Fitting a nanobody to a PAS fold-3 domain

A glutamate projects from a helix of our target, a PAS fold-3 domain-containing protein from Eubacteriales, placing a negative charge one turn from a leucine and a lysine. The effects described here are computational: every structure is a model, and every outcome comes from prediction rather than an assay.

Target: MSNIGIAVVDITASNVHKLLYANQNYYVTRKYQPEELKAAYQNNVWELLDAESRIQMNILIEEALKYQKNTLNFDIKVRCKDGGYKCLLCKGKLICNPERVTMNIVETDITDVSQNLAAGIL

Starting nanobody: QVQLQESGGGLVQPGGSLRLSCAASGFRIRLNWMSWVRQAPGEGREWVSDISALMGTTYYADSVKGRFTIARDNVKNTLYLLMDSLKSDDTAVYYCARIVGPEEGPESYEYWGQGTQVTVSS

Here is the predicted structure of the unmutated complex.
């Protein structure tokens, strides 16, 4: 069974990641149904990022825009519907137009690996 | 077509104030790192101030900290430099620019306008 989450987000506005598309695994990872995420956050998935992830995303995106990079590698921590968190290993591709910036994201849930490393089990 | 158009310069006495404007077309200033750079007669270009893409974090040269303020109006697509407590050393042609650059090495300044002359005379 694949754990690969796929999403497209519009990141043009400050502190807004507007979800334009996501596959089923993206929603399963966050424990939201699509309709729930739309109702609760108007598909602004920025609201699910923890504070450290928000800071890192802003830094990475600003650097990418300055240096005209189009590929980003990053880790994020997201809050799920049940109040728990998932750690995600992500690759993003920026699509930059004069009026709009979007990011295509592929993500893998690494929560169990991250917790095991912190506990010394691996 | 990408263009930058600086205005607002003039002759002012020491201690005076000016507001420079830079109207941008062909791109959104909010989606770009933007800069003010100045050049006095017979001298090289001197960096004055930056504003970051998206977040709008501001940076200043030591020579202007506390006296100058970089700002932007995203509706008018216009960059500003508010200059207070002007000194004769501030006499220069002021240019706005879009910043791009290689990941390593010096930053590139793109899409210079004609500049606007600021003269501070005692």

Numbering is sequential along each chain, not by an antibody scheme. That glutamate is target Glu62, initially met by binder Trp33 in CDR1 and Ser52 and Met55 in CDR2. Binder Ala53 and Leu54 lean on target Leu65, while CDR3 reaches target Lys66, Gln68 and Lys69. Each mutant is built on the best design so far, the incumbent, and compared with it.

Arg30→Asn/Thr57→Phe is predicted to come out ahead of the starting design, and becomes the incumbent. In CDR1, Arg30 hydrogen-bonds to target Thr12 and Ser14, whereas neither Asn30 nor CDR2's Phe57 finds a steady partner. Binder Trp33 and the backbones of Ala53 and Leu54 gain hydrogen bonds to target Glu62, and CDR3 loses some contact with Lys66. The binder may be settling around the glutamate, though neither replacement can be credited alone.

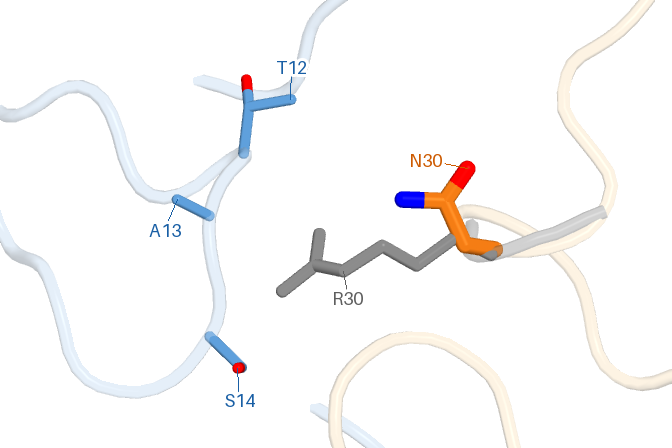
Arg30→Asn, with the old side chain gray, the new orange, and target Thr12, Ala13 and Ser14 blue. In every panel, a dashed line is a polar contact in that particular model; a bond that most other predictions lack is treated as absent in the text.

The calculations indicate that Gly101→Leu/Glu104→Trp strongly disfavors complex formation. In CDR3, Gly101 grazes target Lys66, Tyr67 and Gln68, and Glu104 has no lasting contact. The mutant cannot be placed reliably, so crowding or lost glycine flexibility are only possible explanations.

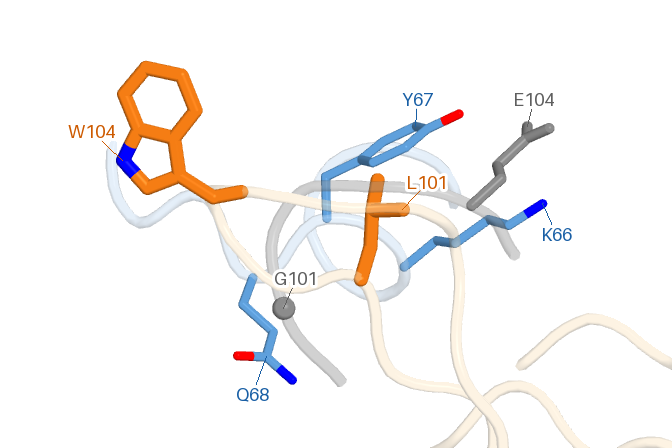
Gly101→Leu/Glu104→Trp beside target Lys66, Tyr67 and Gln68.

Put simply, Leu31→Thr/Val100→Asp is expected to make the binder stick far less tightly. CDR1's Leu31 nestles against target Thr12, Glu99, Arg100 and Val101, and CDR3's Val100 against target Gln68. No dependable arrangement survives. Losing nonpolar packing is a plausible cause, but the two effects cannot be separated.

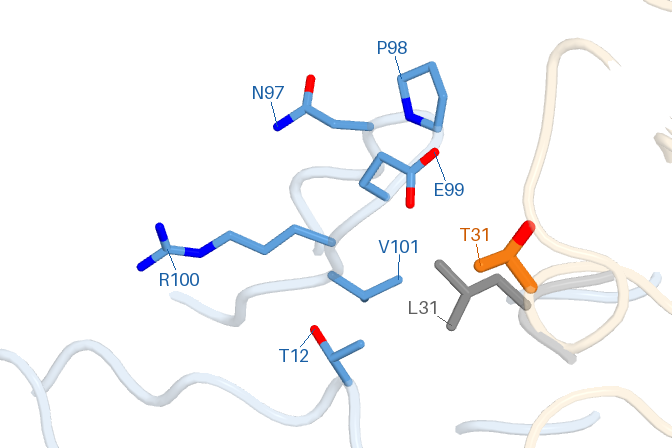
Leu31→Thr overlaid on the earlier pose, with target Thr12 and Asn97 through Val101.

Set against the incumbent, Leu54→Tyr/Pro102→Met has worse predicted binding. Binder Leu54 rests on target Leu65 and offers its backbone to Glu62, while CDR3's Pro102 only brushes target Tyr67. A tyrosine may be too bulky here, although the mutant's placement is uncertain and the methionine could contribute.

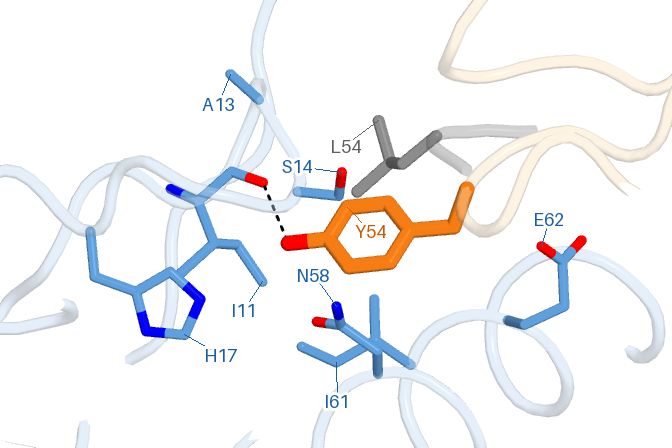
Leu54→Tyr among target Ile11, Ser14, Ile61 and Glu62.

Engineered into the incumbent, Trp33→Val greatly loosens modelled binding. The tryptophan hydrogen-bonds to target Glu62 and lies against Lys66. Valine has neither the indole's donor nor its broad face, which probably explains why no convincing complex emerges.

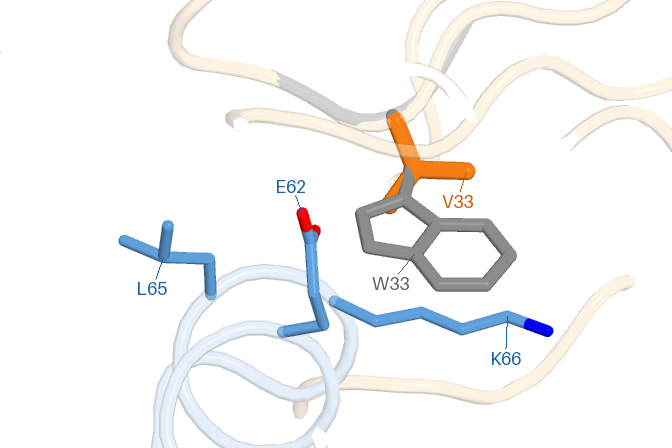
Trp33→Val overlaid on the earlier pose, with target Glu62, Leu65 and Lys66.

Under Pro102→Ser, predicted affinity hardly moves, and the incumbent stays. Serine skims target Tyr67 as proline does. Binder Ile99 loses its contact with target Lys66 at no apparent cost.

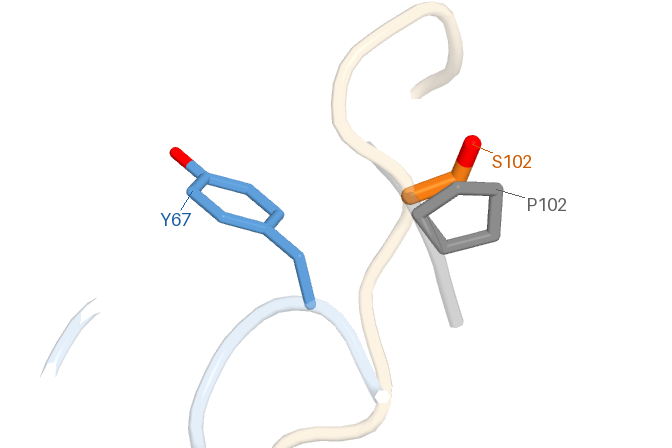
Pro102→Ser beside target Tyr67.

If tested, Glu103→Ala is expected to come out behind the incumbent. This CDR3 glutamate only grazes target Tyr67, and the mutant has no reliable placement, so the contacts explain little. Its salt bridge to target Lys69 in the starting design suggests that the charge may help.

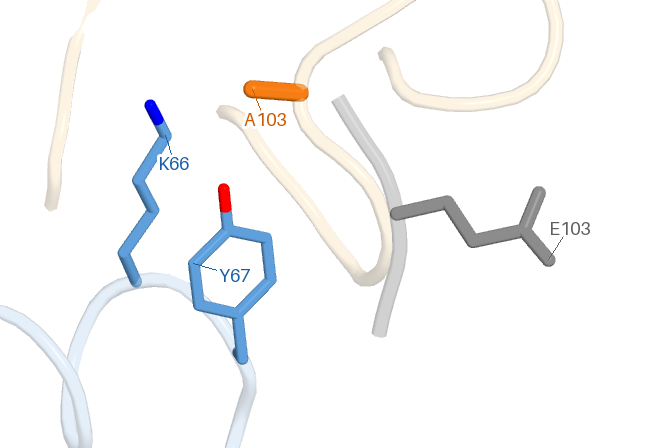
Glu103→Ala overlaid on the earlier pose, with target Lys66 and Tyr67.

By calculation, Pro102→Ala disfavors complex formation. Proline's light touch on target Tyr67 gives way to an uncertain complex. Since serine is tolerated, a need for the proline ring cannot be the reason, and the contacts offer no other.

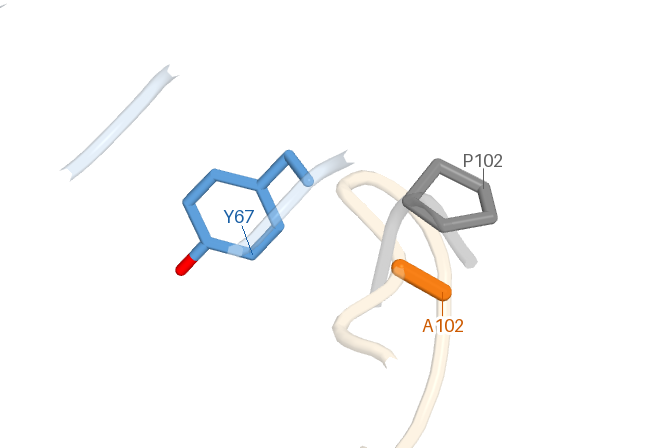
Pro102→Ala beside target Tyr67.

Ile99→Gln/Glu103→Pro is predicted to make the binder hold much less tightly. Binder Ile99 lies against target Lys66, with Glu103 near target Tyr67, and the mutant finds no clear seat. Lost packing, lost charge or a proline constraining CDR3 could each be responsible.

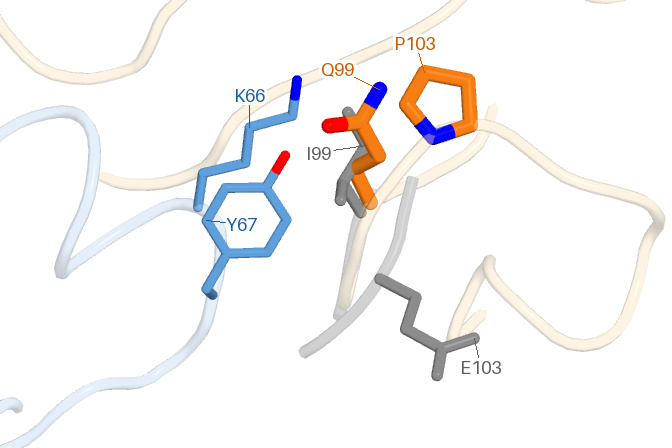
Ile99→Gln/Glu103→Pro overlaid on the earlier pose, with target Lys66 and Tyr67.

For Ser52→Lys/Ala53→Lys, computed binding is judged far worse. Binder Ser52 sits beside target Glu62, while Ala53 bonds to that glutamate through its backbone and touches target Leu65. Lysines complement the charge, yet yield no trustworthy complex, perhaps because this turn lies too close to the helix for long side chains.

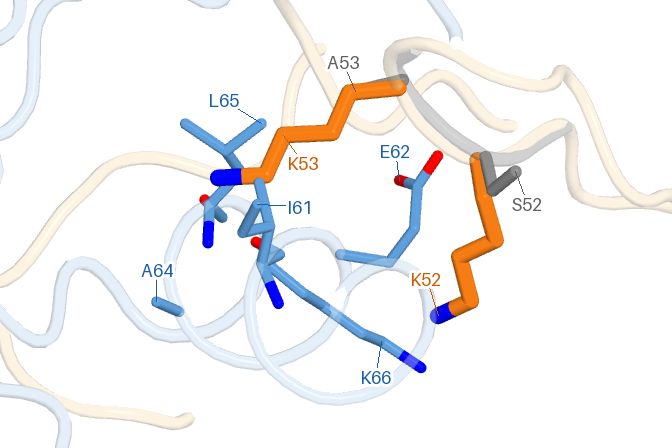
Ser52→Lys/Ala53→Lys overlaid on the earlier pose, with target Ile61, Glu62, Leu65 and Lys66.

Introduced into the incumbent, Glu104→Asp preserves predicted binding and is not carried forward. Neither acid steadily engages the target, so shortening this CDR3 side chain while keeping its charge seems immaterial.

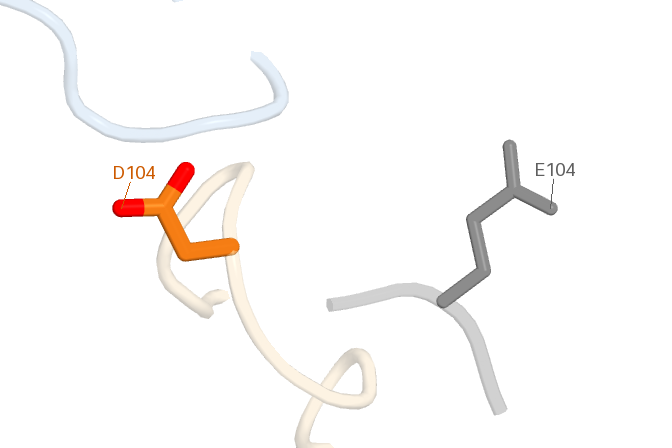
Glu104→Asp, with the old binder overlaid on the new pose and no target residue close enough to draw.

Under Met55→Ser, predicted affinity moves upward, giving a new incumbent. Methionine lies across target Asn15, Asn58 and Glu62. Serine keeps the backbone hydrogen bond to Glu62 and adds side-chain bonds to Asn58 and Glu62, so a small hydroxyl appears to suit this polar patch better. Binder Trp33 and Ser52 also close in on the glutamate, and Leu54 reaches target Ile11, although binder Leu31 lets go of target Thr12.

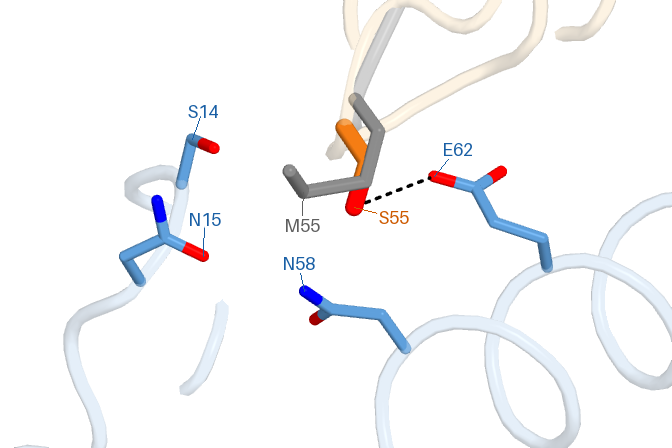
Met55→Ser with target Ser14, Asn15, Asn58 and Glu62.

Ser52→Asn/Leu54→Tyr is expected to fall far behind the incumbent. Binder Ser52 now presses on target Glu62 and Leu54 on target Ile11 and Leu65, and enlarging both leaves the complex ill defined. Tyrosine again accompanies a loss, consistent with limited room, but it has not been tried alone.

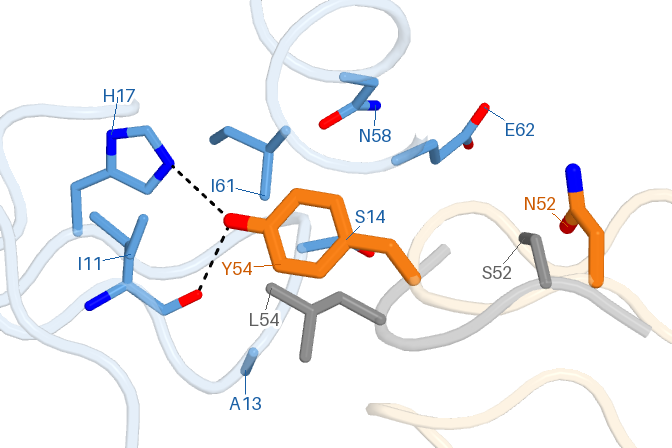
Ser52→Asn/Leu54→Tyr with target Ile11, Ser14, Asn58 and Glu62.

The calculations show Trp33→Phe/Leu54→Val strongly disfavoring the complex. The original residues together cover target Ile11, Glu62, Leu65 and Lys66, whereas the new contacts cannot be assigned. Phenylalanine cannot donate a hydrogen bond to Glu62 from its ring, and valine has less reach than leucine; either could matter.

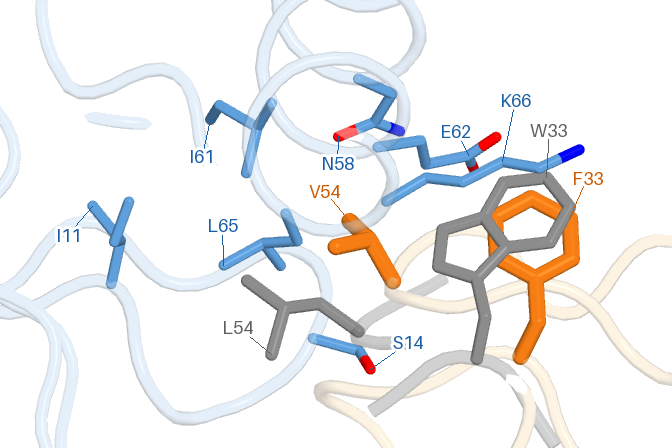
Trp33→Phe/Leu54→Val with target Ile11, Glu62, Leu65 and Lys66.

Leu54→Ile/Val100→Asn makes the binder stick more tightly in the prediction, and both replacements are kept. Ile54 retains target Ile11 and Leu65 and extends its packing to Thr12, Ser14 and Val101, keeping the backbone bond to Glu62 but not to Ser14. Binder Asn100 hydrogen-bonds to target Gln68, which valine only brushes, and binder Ser52 gains a bond to Glu62. Better shape fit and the new polar pairing may both contribute.

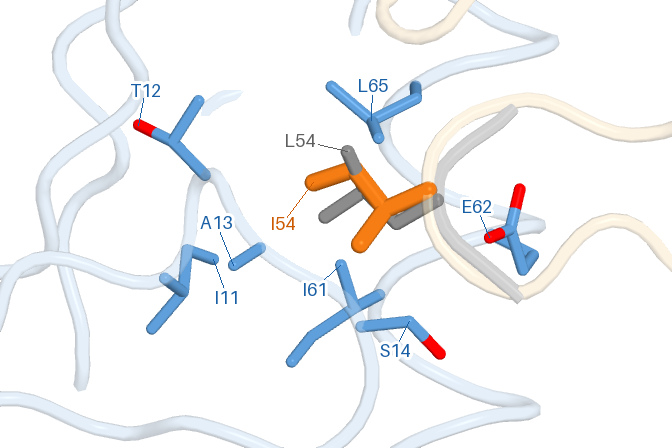
Leu54→Ile with target Ile11, Thr12, Ser14, Glu62 and Leu65.

Compared with this incumbent, Glu110→Asp has better computed binding and takes its place. Neither residue at this CDR3 position makes lasting contact with the target, so the interface does not explain the gain.

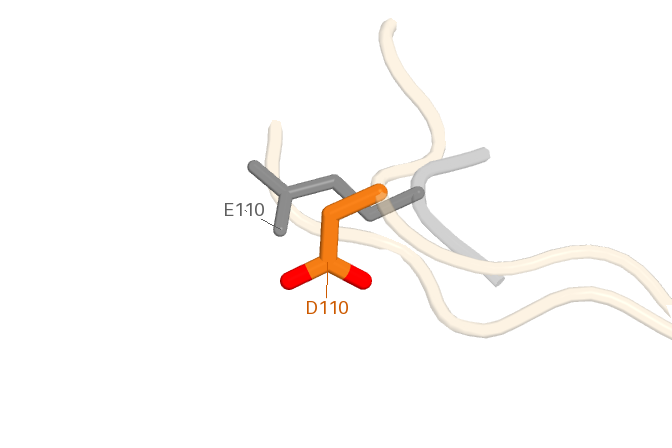
Glu110→Asp, with no target residue close enough to draw.

Built into the incumbent, Trp33→Asp sharply loosens predicted binding. The indole that engages target Glu62 and Lys66 is gone, and no credible placement remains. A carboxylate might also repel Glu62, though valine's result suggests that losing the indole is enough.

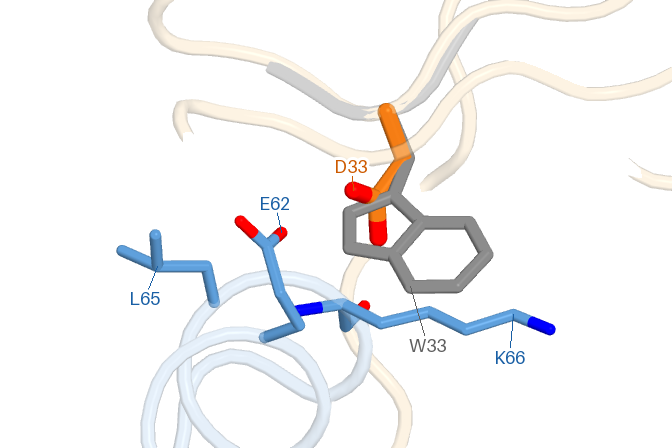
Trp33→Asp overlaid on the earlier pose, with target Glu62, Leu65 and Lys66.

The best design overall carries Arg30→Asn/Leu54→Ile/Met55→Ser/Thr57→Phe/Val100→Asn/Glu110→Asp. Its interface is confidently modelled, and its predicted binding is far better than the starting nanobody's.

Final nanobody: QVQLQESGGGLVQPGGSLRLSCAASGFRINLNWMSWVRQAPGEGREWVSDISAISGFTYYADSVKGRFTIARDNVKNTLYLLMDSLKSDDTAVYYCARINGPEEGPESYDYWGQGTQVTVSS

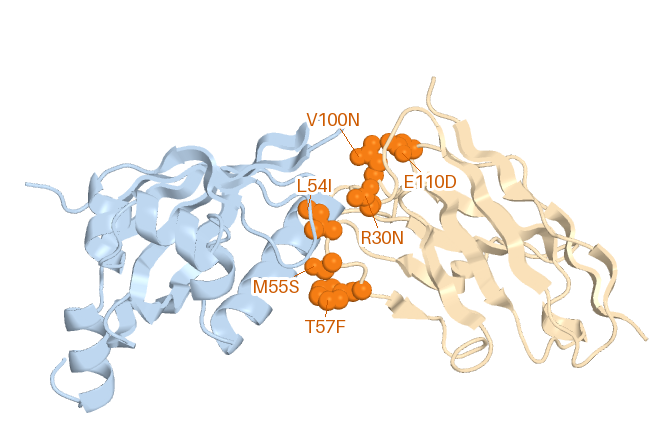
The final complex, with the target pale blue, the binder pale orange and side chains that differ from the start as orange spheres.

The predictions favor a binder that surrounds target Glu62 with hydrogen-bond donors: Trp33, small hydroxyls at 52 and 55, and the CDR2 backbone. Single replacements support Trp33 and Ser55 most directly. Beside them, the favored design has a small Ala53, an aliphatic Ile54 against target Ile11 and Leu65, and Phe57 over target Asn58 and Glu62. On one flank, binder Arg28 and Leu31 meet the target around Glu99. On the other, binder Ile99 covers target Lys66, Asn100 offers an amide to Gln68, and Glu103 offers an acid to Lys69. Aspartate is preferred at binder position 110 for no visible reason.

The predictions argue against replacing binder Trp33 or removing the acid at 103. With less certainty, because the replacements come in pairs, they also disfavor long side chains at 52 and 53, tyrosine at 54, polar residues at 31 and 99, and added bulk at 101 and 104.